# Single swaps in a minibinder against an acetyl-CoA hydrolase/transferase domain protein

The target is an acetyl-CoA hydrolase/transferase C-terminal domain-containing protein from Marinobacter nauticus.

Target sequence: MVGYPASWVNNPDIIRLNDNMVSVNSALEIDLTGQINSEQIGDRPFSGTGGQLDFVRGAYAARNGRSFIALRSTAQSGFVSRIVPRLLGGAVTDPRNDVQFVVTEYGCVNLKGLSIPQRARALIQIASPEFQDHLEREATSLGWI

Starting binder: NEERQNQIIELGLDGVPMNVKLRDAKRTKDELLEAAGDDLDSAEYKNALALKYIIKMFEEEDAAAAQ

Structure prediction before any mutation:
Amino acid sequence: MVGYPASWVNNPDIIRLNDNMVSVNSALEIDLTGQINSEQIGDRPFSGTGGQLDFVRGAYAARNGRSFIALRSTAQSGFVSRIVPRLLGGAVTDPRNDVQFVVTEYGCVNLKGLSIPQRARALIQIASPEFQDHLEREATSLGWI
Amino acid sequence: NEERQNQIIELGLDGVPMNVKLRDAKRTKDELLEAAGDDLDSAEYKNALALKYIIKMFEEEDAAAAQ
């Protein structure tokens, strides 16, 4: 097999050996605490379903490494927000403490080191504008902001 | 600085590796946006979004280092 780089071995201890590693992974949705559901992303199986988390952790641990979760802010022609108050019944692909950068068409935020209220505010900022008031009300009802 | 411009950005585009030198990042972002077209759910669009902010971060770091 003509070689994959070492960074493509699904092992964060090997991935982190790549200085300046930047990893980009997709998500179906993220909740306001930073939990990621990616299990229905694309019609393709990930090589190793746990592979996204290995790259998230490996890139974060690498010298000058960065991990990005990228998602469109909405689904279903704009009728559904992909930034949600809570993951209800969805799988958690990346635990909230492992997520660093999150990117939508409205911006990019770094969740590392942020409290739950700070995460909620940051994620609302990159949500679609038509859902921001709803997300603020939900976060307030949950006691986060 | 030439070493930084040769720095590799490894994109995990839905489990498919793509290595991009920082010097090529703006061109690669534009190529990904063109390939994505209007499909904001495509892997190409999502990687282009990430590259947009990676480029911005490195430019900000370079500006800070020059002060």

All structures and binding outcomes here are computer predictions, not measurements.

## Helix 3, strand 1 and the adjoining loop

The first candidate, K46A in binder helix 3, is predicted to tighten the hold on the target. Alanine rests on target Ala70 as lysine did, while the pose shifts and binder Met57 gains contact with target Arg66. Removing a long, charged side chain may let the helix settle more comfortably. K46A enters the baseline.

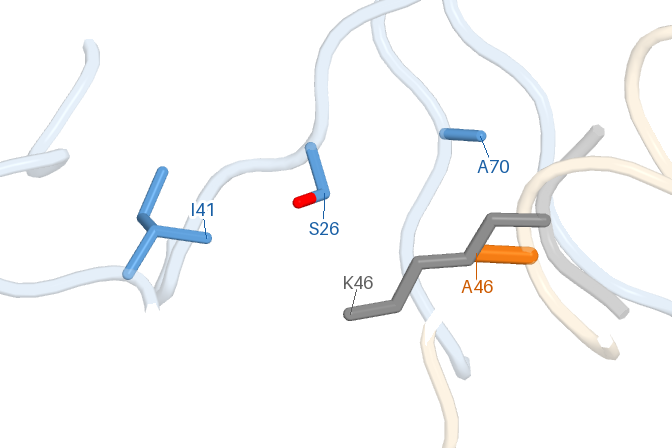
K46A near target Ser26, Ile41 and Ala70, with the old side chain gray, the new one orange and target residues blue. These views use one predicted model apiece and draw its polar contacts as dashes; only those that persist from model to model count as bonds in the text.

D14T, in the loop after strand 1, is predicted to lower affinity. Aspartate only grazes target Gly42 and Asp43; threonine makes no lasting contact, and the pose moves. Such faint contacts do not explain the loss, and the baseline keeps Asp14.

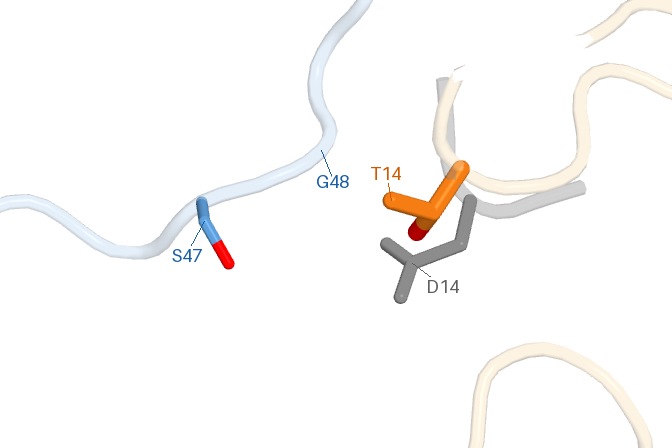
D14T near target Ser47 and Gly48, with the old binder overlaid on the new pose.

For Y53W in helix 3, the computed binding verdict is neutral. Tryptophan covers the same target residues as tyrosine: Val103, Gly107 and Cys108. The patch appears to accept either aromatic side chain without rewarding the larger one, and Tyr53 stays.

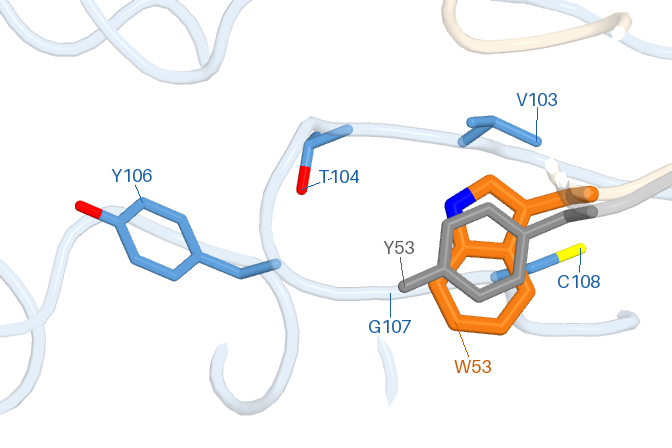
Y53W with target Val103, Thr104, Tyr106, Gly107 and Cys108.

With I9A in strand 1, predicted binding drops sharply. Isoleucine lies against target Val22, whereas alanine has no stable contact and the pose changes. This hydrophobic pairing probably helps anchor the binder's strand alongside the target's, and the swap is dropped.

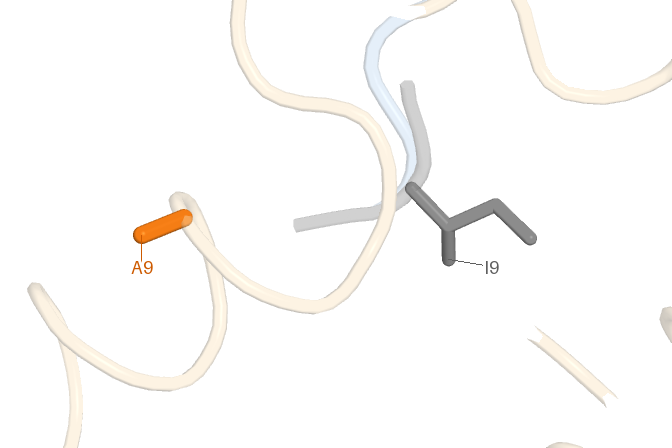
I9A, with the old binder overlaid on the new pose and no target residue near enough to draw.

The Y53N variant is a much weaker predicted binder than the baseline. Asparagine still touches target Val103 and Gly107 and forms a hydrogen bond to the Thr104 backbone, but no longer reaches Cys108. The pose shifts, and binder Leu49 loses target Thr104. Since tryptophan is tolerated here, the position seems to need a broad aromatic surface that one hydrogen bond cannot replace.

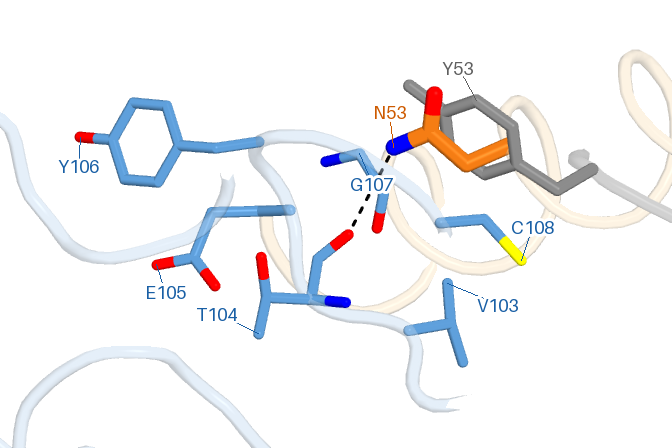
Y53N beside the target stretch from Val103 to Cys108.

L13H, in strand 1, leaves the modelled hold about as it was. Neither leucine nor histidine contacts the target consistently, which probably explains the tolerance. The baseline retains Leu13.

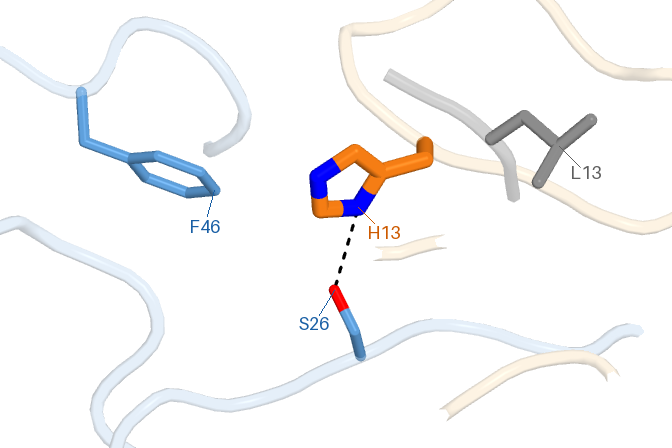
L13H near target Ser26 and Phe46, with the old binder overlaid on the new pose.

L49A, in helix 3, is predicted to lower affinity greatly. Leucine sits against target Thr104 and Glu105, while alanine merely brushes Val103, and binder Ile54 also loses target Val22. Binder Glu10 gains contacts with target Ser7 and Phe55, but these apparently cannot make up for the lost packing. Leu49 stays.

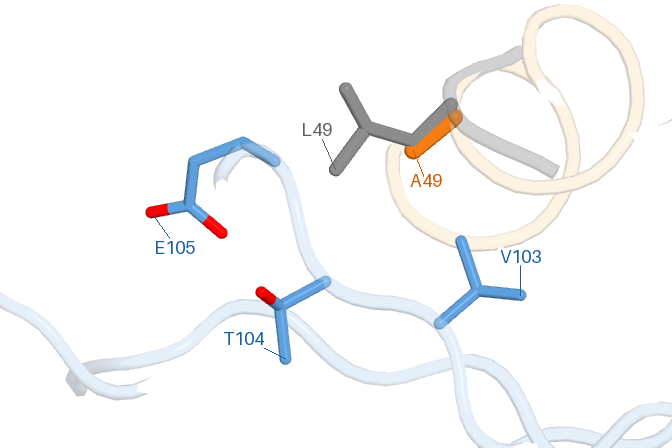
L49A with target Val103, Thr104 and Glu105.

The computed verdict on A46F is unfavorable. Phenylalanine meets target Leu71 and Arg72 instead of Ala70, and the pose moves. Alanine now outperforms both lysine and phenylalanine, suggesting that this part of helix 3 fits best with little bulk. Ala46 is kept.

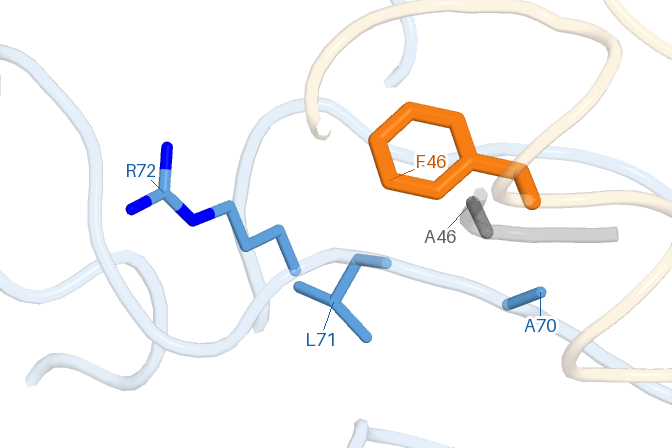
A46F with target Ala70, Leu71 and Arg72.

## The loop after strand 1 and the strand itself

With D14E, predicted binding stays about level. Glutamate gives up aspartate's faint contacts with target Gly42 and Asp43, as threonine did, so those contacts look dispensable. The difference from D14T may lie in keeping the negative charge or in avoiding a side chain that branches next to the loop backbone. Asp14 remains in the baseline.

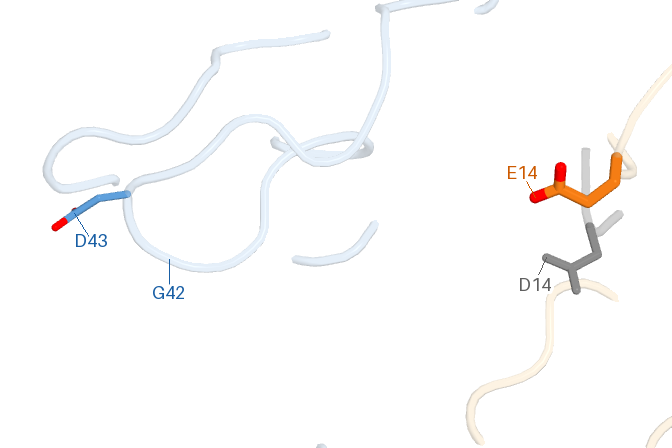
D14E with target Gly42 and Asp43.

The G15W variant, in the same loop, is a weaker predicted binder. Glycine lightly touches target Asp43 and Pro45, while tryptophan only skims Pro45 and the pose shifts. The large ring finds little to pack against, and the loop may depend on glycine's backbone freedom. The swap is not retained.

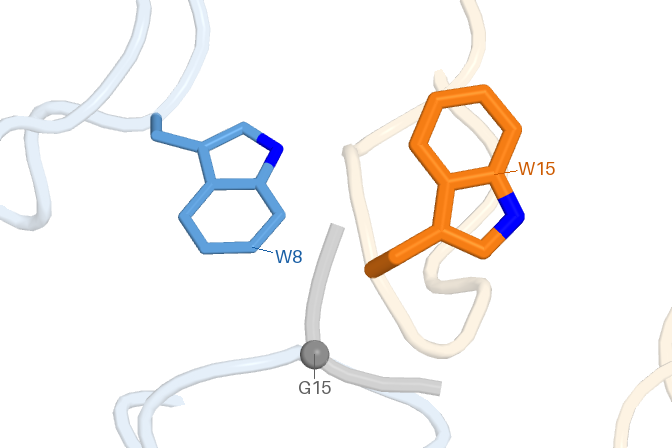
G15W near target Trp8, with the old binder overlaid on the new pose.

L11S, in strand 1, loosens the modelled hold. Leucine packs against target Val24, but serine hardly reaches it and the pose changes. As at position 9, a sizeable hydrophobic side chain seems to suit the valine opposite, and Leu11 stays.

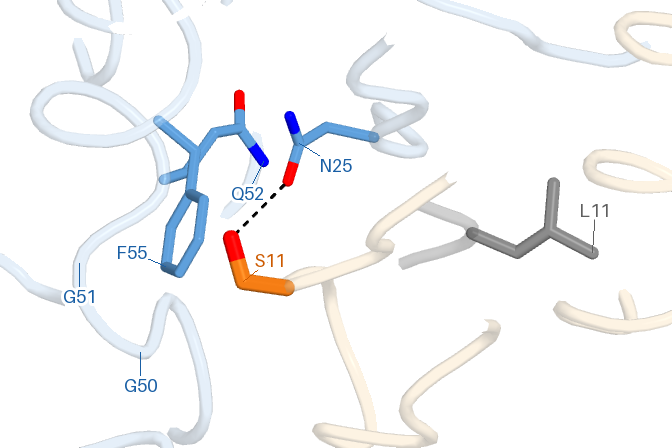
L11S near target Asn25, Gly51, Gln52 and Phe55, with the old binder overlaid on the new pose.

## Helix 3 and the loop before it

A50K, in helix 3, is predicted to lower affinity severely. Alanine sits against target Val24, whereas the lysine variant yields no reliable bound structure from which to read contacts. A long, charged side chain probably cannot fit against this nonpolar surface. The baseline keeps Ala50.

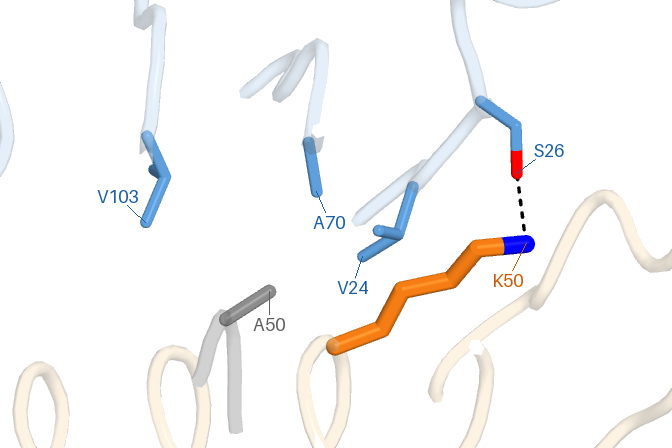
A50K with target Val24, Ser26, Ala70 and Val103.

For L40W, in the loop before helix 3, the computed verdict is neutral. Both leucine and tryptophan lie against target Arg72. An aromatic ring can interact well with arginine, but it brings no evident benefit here, and Leu40 stays.

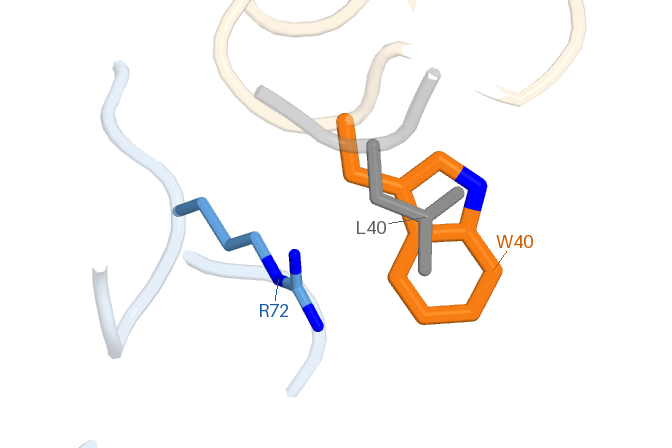
L40W with target Arg72.

With M57N in helix 3, predicted binding falls steeply. Methionine packs against target Arg66, Phe68 and Phe101; asparagine keeps both phenylalanines and makes a hydrogen bond to Arg66. The pose shifts, however, and although new hydrogen bonds form elsewhere, binder Leu49 loses target Thr104 and binder Ala50 loses target Val24. The shorter side chain may seat the helix less well, and the swap is dropped.

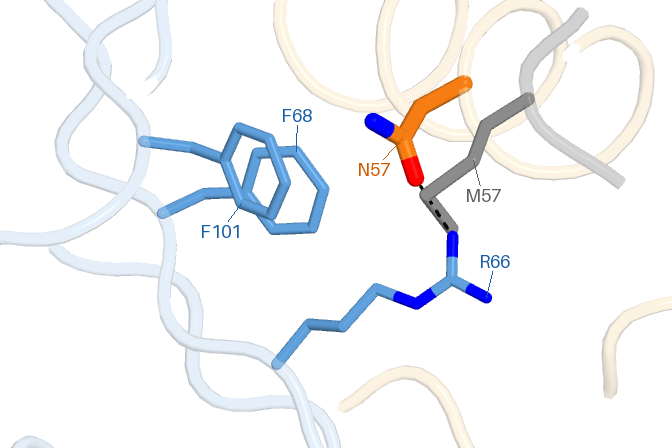
M57N with target Arg66, Phe68 and Phe101.

## Contacts around target Val24 and Arg66

The G12Q variant, in strand 1, is a stronger predicted binder than the baseline. Glycine makes a backbone hydrogen bond with target Val24, whereas glutamine shows only light contacts with Val24, Asn25 and Phe55. These contacts do not account for the gain. One possibility is that glutamine, being less flexible than glycine in its backbone, steadies the strand. G12Q joins K46A in the baseline.

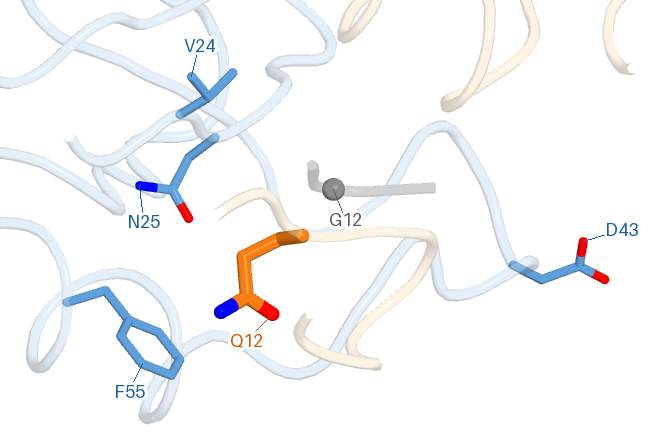
G12Q with target Val24, Asn25, Asp43 and Phe55.

F58P, in helix 3, leaves the predicted hold far looser. Phenylalanine packs against target Val22 and Arg66, and proline maintains neither contact. Proline also tends to disrupt helices, so lost packing and a distorted backbone may both contribute. Phe58 stays.

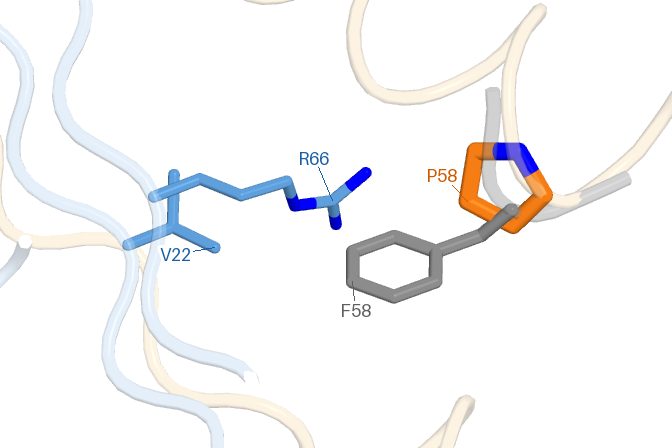
F58P with target Val22 and Arg66.

M57Q is predicted to roughly preserve affinity. In the current baseline, methionine contacts target Arg66 and Phe68; glutamine forms a hydrogen bond to Arg66 and packs against Phe68 and Phe101. Asparagine has the same partners yet fares much worse, though on the earlier baseline. Glutamine is closer to methionine in length, so reach may matter more here than polarity. Met57 is retained.

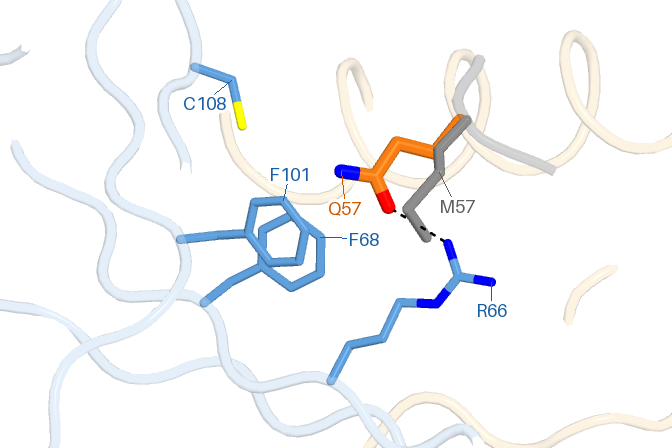
M57Q with target Arg66, Phe68, Phe101 and Cys108.

For N47H in helix 3, the computed verdict is neutral. Asparagine scarcely touches target Val24, while histidine packs against it and forms a hydrogen bond to its backbone. Binder Gln12 also gains contact with target Asn25, while binder Arg4 comes near the like charge of target Arg66. The added contacts bring no net gain, and Asn47 stays.

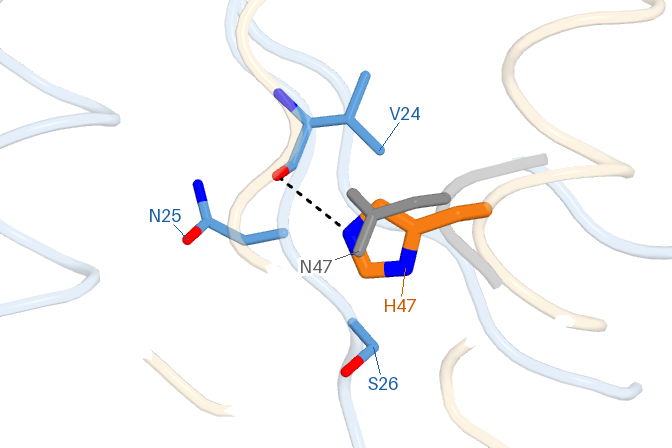
N47H with target Val24, Asn25 and Ser26.

## The resulting design and the target's preferences

The best design overall carries G12Q/K46A. It is predicted to bind far better than the starting binder, and its interface is modelled with confidence.

Final binder: NEERQNQIIELQLDGVPMNVKLRDAKRTKDELLEAAGDDLDSAEYANALALKYIIKMFEEEDAAAAQ

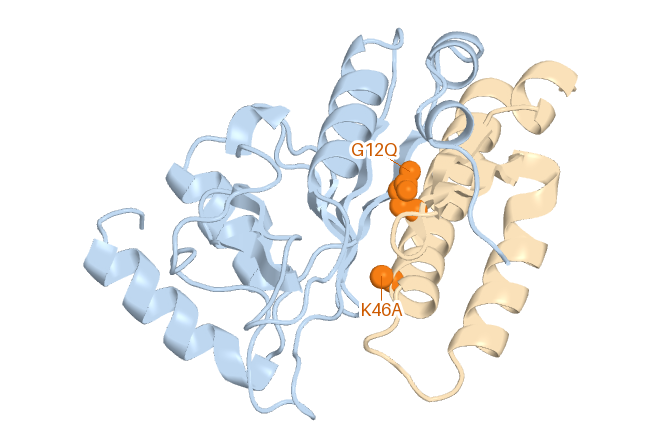
The final complex, with the target pale blue, the binder pale orange and the side chains that differ from the start as orange spheres.

The predictions favor a binder that pairs a strand with the target's Val22 to Val24 segment and lays a helix across the neighboring, largely hydrophobic surface. On the strand, binder Ile8 and Glu10 supply backbone hydrogen bonds, while positions 9 and 11 need substantial hydrophobic side chains against target Val22 and Val24. Glutamine is preferred to glycine at position 12.

On the helix, the predictions favor alanine at binder positions 46 and 50, facing target Ala70 and Val24. They also favor leucine at 49 against target Thr104 and Glu105, and a large aromatic at 53 over Val103, Gly107 and Cys108. Position 57 suits a long side chain, methionine or glutamine, beside target Arg66 and Phe68, and position 58 suits phenylalanine against Val22 and Arg66. Binder Ile54 packs against target Val22 and Phe68, and salt bridges link binder Asp41 to target Arg72 and Arg82 and binder Glu61 to target Arg66, although no swap tests these three positions.

The changes to avoid, by these predictions, are shortening the side chains at binder positions 9, 11, 49, 53 and 57, adding bulk at 15, 46 or 50, and placing threonine at 14 or proline at 58. Binder positions 13, 40 and 47 tolerate the swaps tried, but a larger ring or an extra hydrogen bond does not by itself improve predicted binding.